Nanobody design against a Bacillaceae glutaredoxin family protein

Target sequence: MNIVVYSHSNCIYCNHQKQWMEENNIEFQEKDIKNDQESYMEFLKIKAPGTPFTIIKTKKTEHQIIGFNKEQLTKLLLQPNRMEQ

Starting nanobody: QVQLQESGGGLVQAGGSLRLSCAASGNIFGIIIAGWYRQAPGKERELVAGITSSGSANYADSVKGRFTISRDNAKNTVYLQMNSLKPEDTAVYYCAVLVLLRKNSKGSKPYWGQGTQVTVSS

Structure prediction before any mutation:
């Protein structure tokens, strides 16, 4: 399972989401669209709808979460059998 | 509240040049990143060039060495200088900008221009 979060430092909800993920021992790759060249080009290429923008890839599926949606993140990442069938 | 005005398109012969402008107006603290995209008939809209608030620029392979993206932060304006134009560059060109409305905002979303036509004749 791969988790990517597109974020920038001026984004309050990005900072809240990263803190929540760290508190719950969720590993993720931060993609800093302000300071990292590859990250902002990816954000632009995928036409991301805003920040934070979270992509969760499993073996079978991909989930895209717009904004800090704690309910959806909890269902996908903290529930038993979180790998999608 | 944020409005984008694109300009600079038109008809040009192959080998010619055009400069596109995208001016953002409204209550804007700043632009975090911006991109120029293009869409030819029957194709998906594709990223052509991107630029950060610091001026770091990147390009699609098809335009490297011919196109230059730049920005004027004082005017909240993003430019695309297009040189050595080819017929395959013919498309509607769109700018998109990710803006901050305040120094720190809850989230950020991009705003899109309405598009400007570029036509390159052989």

The site combines a helical face of the target, carrying Y40, M41, F43 and L44, with loops around H8–C11 and K47–T51. The nanobody's framework, CDR1 and CDR2 cover the helical face, while CDR3 runs along the loops and reaches the target's I12 and Y13. Numbering is sequential along each chain, with no antibody scheme applied. All structures and binding outcomes here are computational predictions, and none has been measured.

Each round mutates the parent sequence, the best nanobody so far. Mutated residues are always the nanobody's, and their contact partners the target's.

1. S53T and P110Y change a CDR2 serine that grazes K34 and a CDR3 proline resting on P49. The pair is predicted to destabilize the complex severely. No reliable pose emerges, so neither mutation can be singled out.

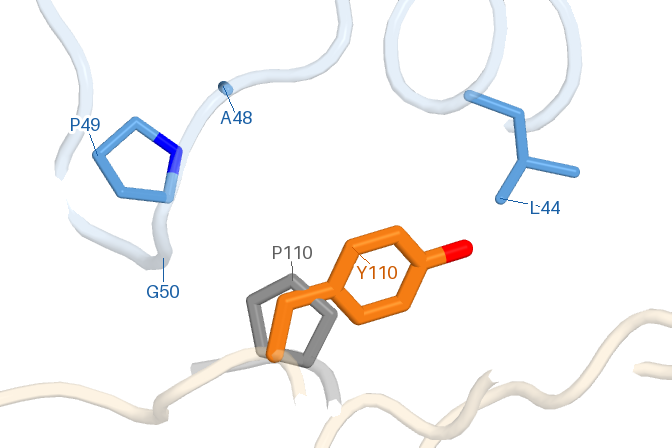
P110Y near target L44, A48, P49 and G50, with the old side chain gray, the new one orange and target residues blue. Dashes in these pictures mark polar contacts in a single prediction; only those that persist from model to model count as bonds in the text.

2. S56T alters a CDR2 residue whose backbone hydrogen-bonds to Y40, and K103L a CDR3 residue whose backbone bonds to N10. Predicted affinity is lower. Both bonds survive and T56 adds packing on Q37, but framework R45 stops packing against K47. That distant loss may matter, though the contacts offer no clear explanation.

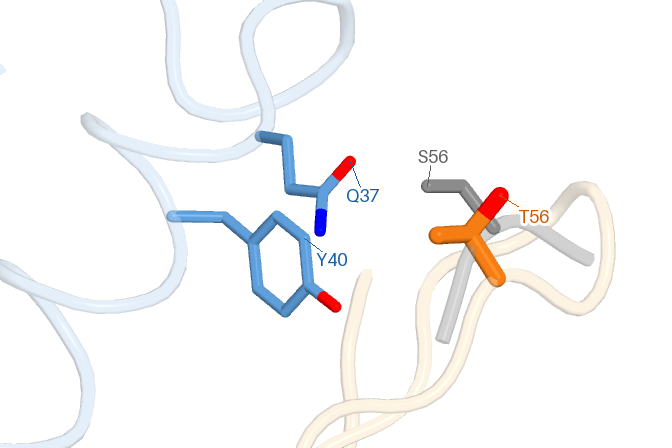
S56T beside target Q37 and Y40.

3. I33M replaces the CDR1 isoleucine nestled among Y40, F43 and L44, while S56I revisits the serine bonded to Y40. The modelled interface deteriorates, and the placement becomes uncertain. Flexible methionine may fit that hydrophobic patch less well, but both branched replacements at 56 have now appeared in weaker variants too.

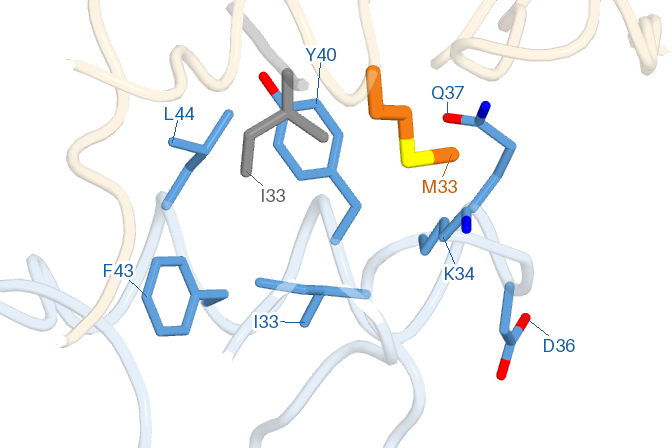
I33M in the nanobody, with target Y40, F43 and L44 among the residues around it.

4. R102Q removes a positive charge from a CDR3 position with no consistent target contact. The mutation is expected to enhance affinity and joins the parent sequence. Q102 finds no lasting partner here either, so contacts do not explain the gain; an effect on loop shape or charge is possible.

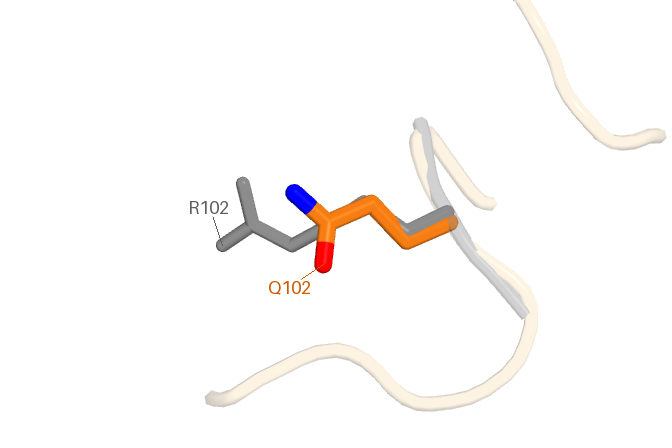
R102Q, with no target residue near enough to be drawn.

5. S53L changes a serine now without a regular partner, and P110N the proline on P49. Together they are predicted to weaken binding. L53 stays unengaged. N110 keeps the packing and adds a backbone bond to P49, and nanobody L98 reaches the target's G50. However, I32 leaves K34, and K103 and S105 lose their backbone bonds to N10, losses that may outweigh the gains.

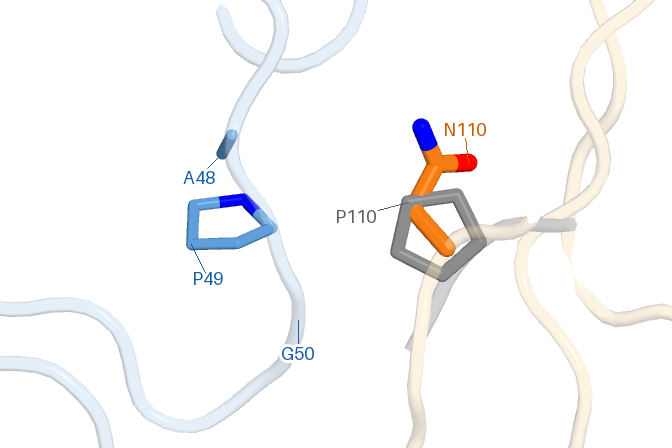
P110N alongside target A48, P49 and G50.

6. S105G and G107S swap serine and glycine within CDR3. S105 pairs its backbone with those of N10 and I12, whereas G107 only brushes C11, Y13 and T51. Predicted affinity is far lower, with no dependable pose. Moving a glycine changes where a loop can bend, which could spoil the pairing.

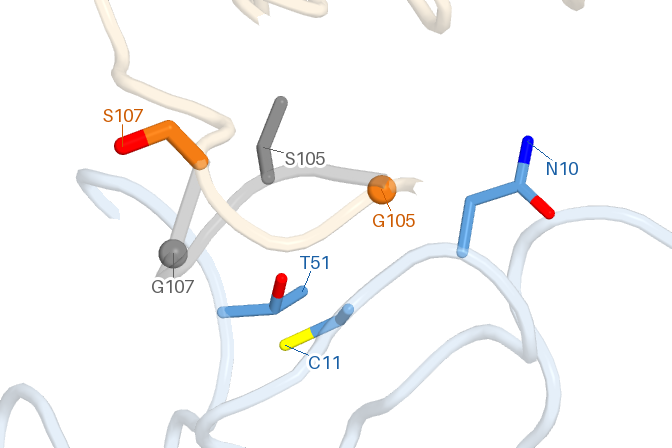
S105G and G107S near target N10, C11 and T51.

7. N104D acts on a residue lying against I12, and K106A on one that packs on Y13 and pairs with its backbone. The modelled interface is essentially unchanged, and the parent sequence stays. Both replacements keep those contacts, suggesting that the long lysine side chain is dispensable.

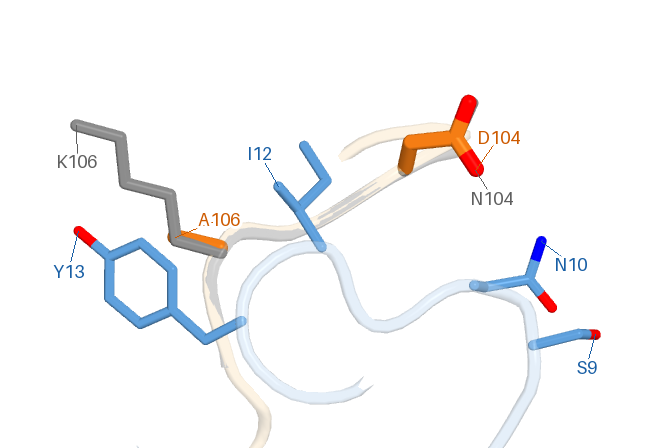
N104D and K106A beside target N10, I12 and Y13.

8. G35Y puts an aromatic ring where a CDR1 glycine just reaches L44, and N104V makes the neighbor of I12 hydrophobic. This is expected to reduce affinity sharply. The model cannot place the nanobody with confidence. Crowding near L44 is plausible, although valine's share is unknown.

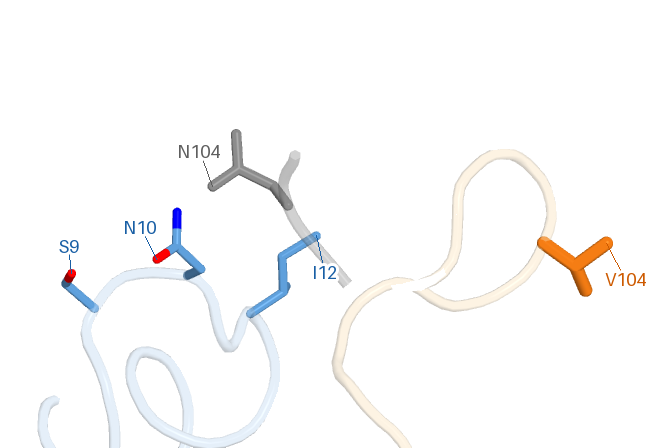
N104V near target S9, N10 and I12, with the variant superimposed on the parent's pose.

9. S105G now comes alone, at the serine paired with N10 and I12. It is predicted to destabilize the complex greatly, again leaving no trustworthy pose. This mutation could therefore account for round 6 by itself. Since the bonds involve the backbone, serine probably helps by holding a loop shape that glycine leaves too loose.

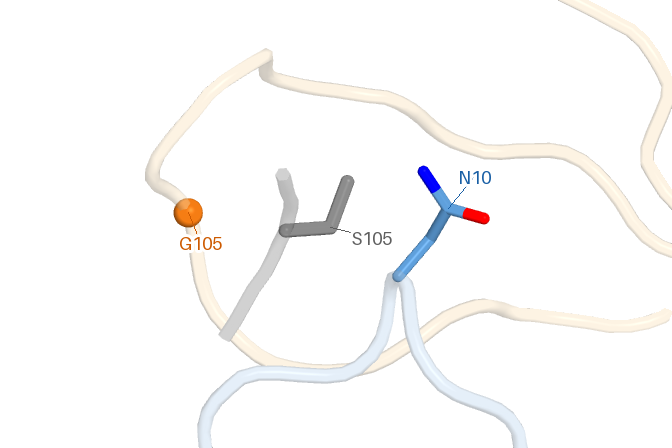
S105G next to target N10.

10. I32E and L98N make two hydrophobic residues polar: I32 of CDR1 lies on H8 and K34, and L98 of CDR3 on F43. The modelled interface deteriorates drastically. No convincing pose remains, perhaps because polar groups are costly to bury on these surfaces, but the two effects cannot be separated.

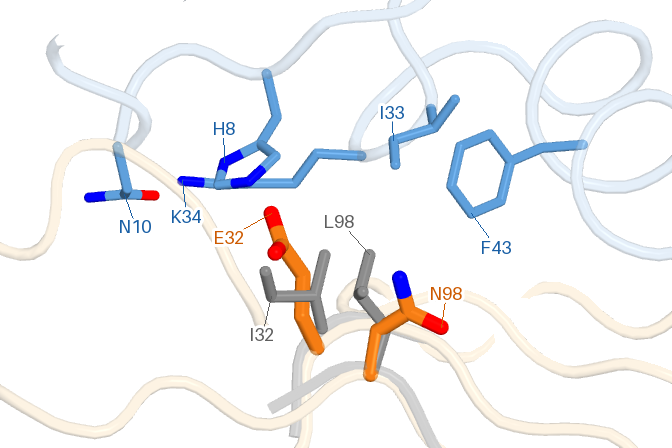
I32E and L98N near target H8, K34 and F43, with the variant superimposed on the parent's pose.

11. L100Q changes the CDR3 leucine that sits against N10. Predicted affinity falls steeply. Glutamine still packs there, but the K103 backbone loses its bond to N10. Although its partner is polar, leucine seems to serve better, possibly by bracing the neighboring stretch of loop.

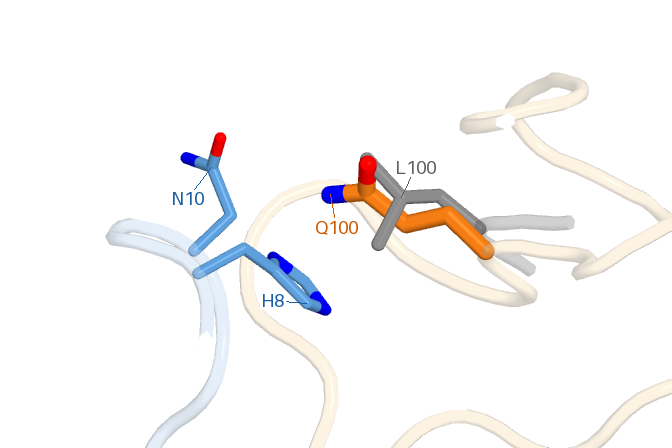
L100Q beside target H8 and N10.

12. S105L enlarges the serine paired with N10 and I12, and P110R replaces the proline on P49. The combination is predicted to weaken binding. R110 packs on K47 and bonds to the backbones of A48 and P49, and N58 gains packing on Y40. Yet L105 merely skims I12, K103 loses N10, and nanobody I33 and S56 both let go of Y40. The new contacts apparently cannot repay those losses.

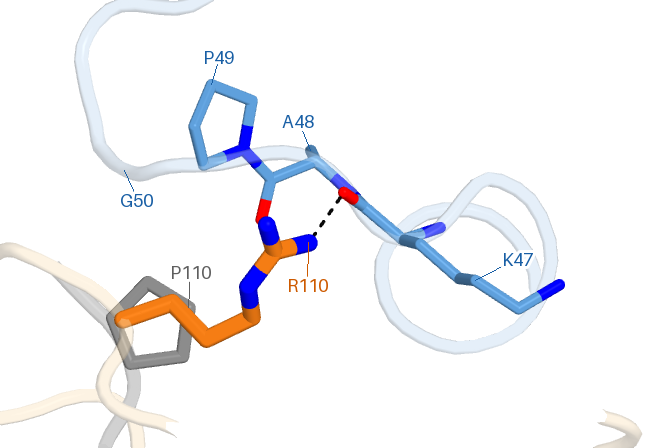
P110R along target K47, A48, P49 and G50.

13. S108Y and P110F introduce aromatic rings at a serine hydrogen-bonded to H8 and T51 and at the proline on P49. Affinity is expected to drop. The nanobody adopts a different pose, with Y108 on M1 and bonded to the E27 backbone, and F110 on L78 and P80. The original site probably cannot accommodate one or both rings.

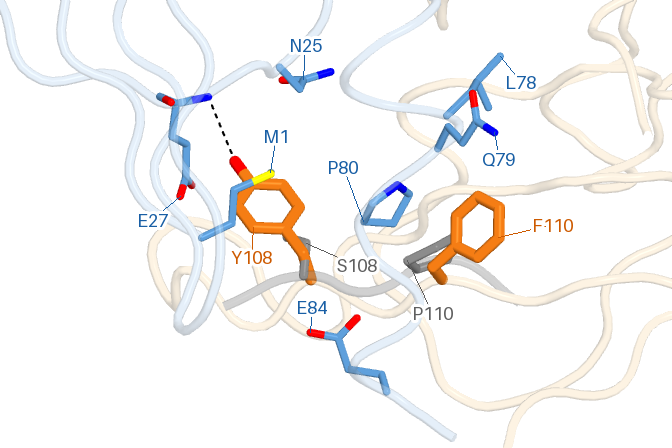
S108Y and P110F near target M1, E27, L78 and P80, with the parent superimposed on the new pose.

14. K106A again trims the lysine on Y13, this time with P110L at the P49 contact. The pair is predicted to stabilize the complex, and both are carried forward. A106 retains its Y13 contacts, while L110 packs on P49 and adds a backbone bond. Unlike proline, leucine has an amide hydrogen to donate. Asparagine and arginine also made this bond in weaker variants, so it is not sufficient, and neither mutation here is tested alone.

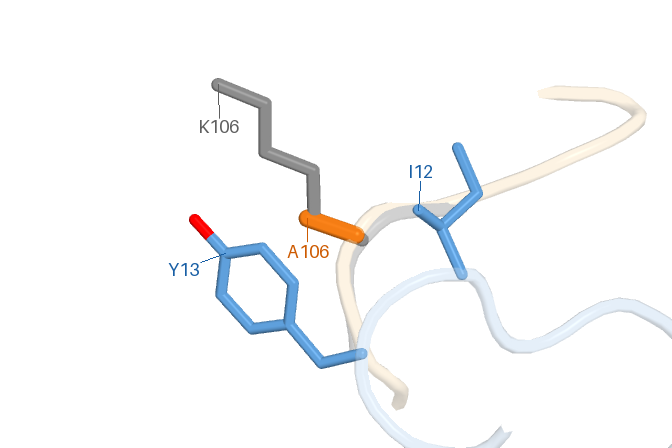
K106A beside target I12 and Y13.

15. A34S adds a hydroxyl to a CDR1 alanine in marginal contact with L44. Predicted affinity hardly moves, and alanine is kept. Serine is just as peripheral, suggesting that either small residue fits.

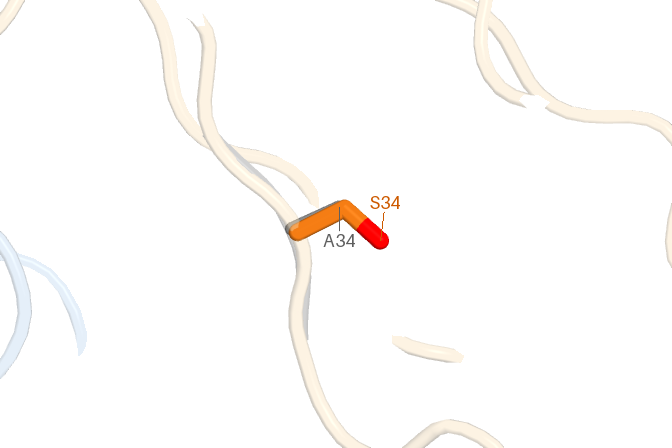
A34S, with no target residue close enough to appear.

16. K103T changes a lysine that by now only grazes N10, and N104D the asparagine on I12. The modelled interface improves, and both enter the parent sequence. Each new residue lightly touches Y13. S105 and A106 give up their backbone pairing with I12 and Y13, while the backbone of nanobody G50 gains a bond to Y40. CDR3 appears to reseat, with no clear credit to either side chain.

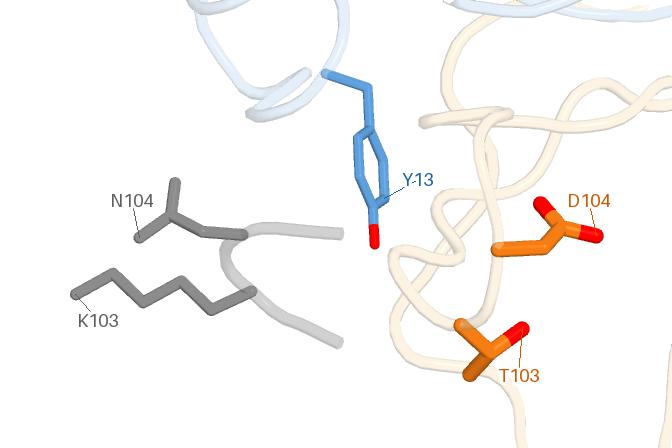
K103T and N104D near target Y13, with the parent superimposed on the new pose.

17. G50E adds an acidic side chain to the CDR2 glycine bonded to Y40. It is expected to reduce affinity, and glycine stays. E50 packs on Y40 in place of the bond, and the pose shifts. Nanobody I33 leaves F43 and L44, and Y37 loses its bond to the L44 backbone. New contacts from I32 to N10, L98 to the target's I33 and A106 to I12 evidently do not compensate. Glutamate likely lacks room here.

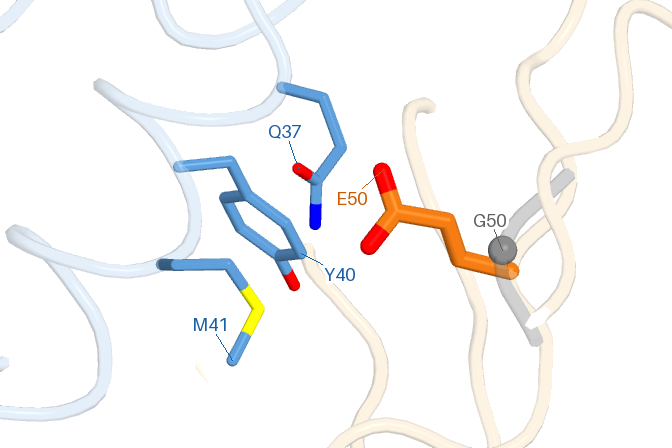
G50E near target Q37, Y40 and M41, with the parent superimposed on the new pose.

The best design comes from round 16 and carries R102Q, K103T, N104D, K106A and P110L. Its interface is confidently modelled, and its predicted affinity is far higher than at the start.

Final nanobody: QVQLQESGGGLVQAGGSLRLSCAASGNIFGIIIAGWYRQAPGKERELVAGITSSGSANYADSVKGRFTISRDNAKNTVYLQMNSLKPEDTAVYYCAVLVLLQTDSAGSKLYWGQGTQVTVSS

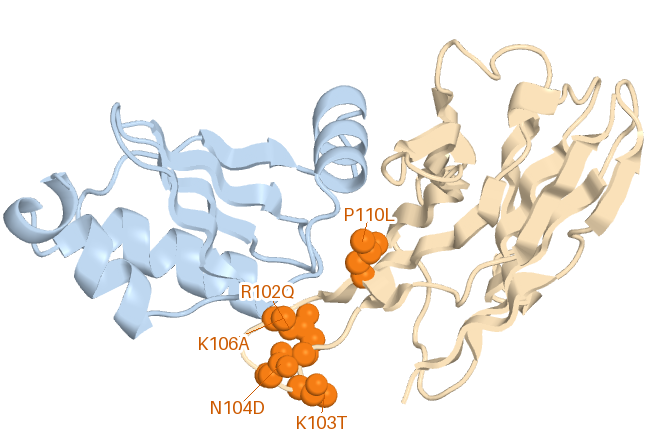
The final complex, with the target pale blue, the nanobody pale orange and the mutated side chains as orange spheres.

On this target, the predictions favor hydrophobic cover for the helical face: nanobody I33 on Y40, F43 and L44, L98 on F43, and L47 on M41, L44 and K45. Around it, nanobody G50, T52, S56 and N58 engage Y40, while Y37, R45 and W112 meet K47. These framework residues, T52 and N58 were never varied, so their role rests on contacts alone.

Along the target's loops, the models favor aliphatic I32 on H8, L100 on N10 and L110 on P49, together with a CDR3 shaped for backbone hydrogen bonding. In the final pose, Q102 bonds to the backbones of N10 and I12, S105 pairs with F68, G107 with T51, and the small polar S108 bonds to H8 and T51. Shorter, non-basic residues at 102, 103 and 106 accompany the predicted gains.

The clearest things to avoid are glycine at 105, glutamine at 100 and glutamate at 50, each predicted to weaken binding by itself. Paired mutations also argue, less firmly, against aromatic rings at 35, 108 and 110, polar residues at 32 and 98, and branching at 56.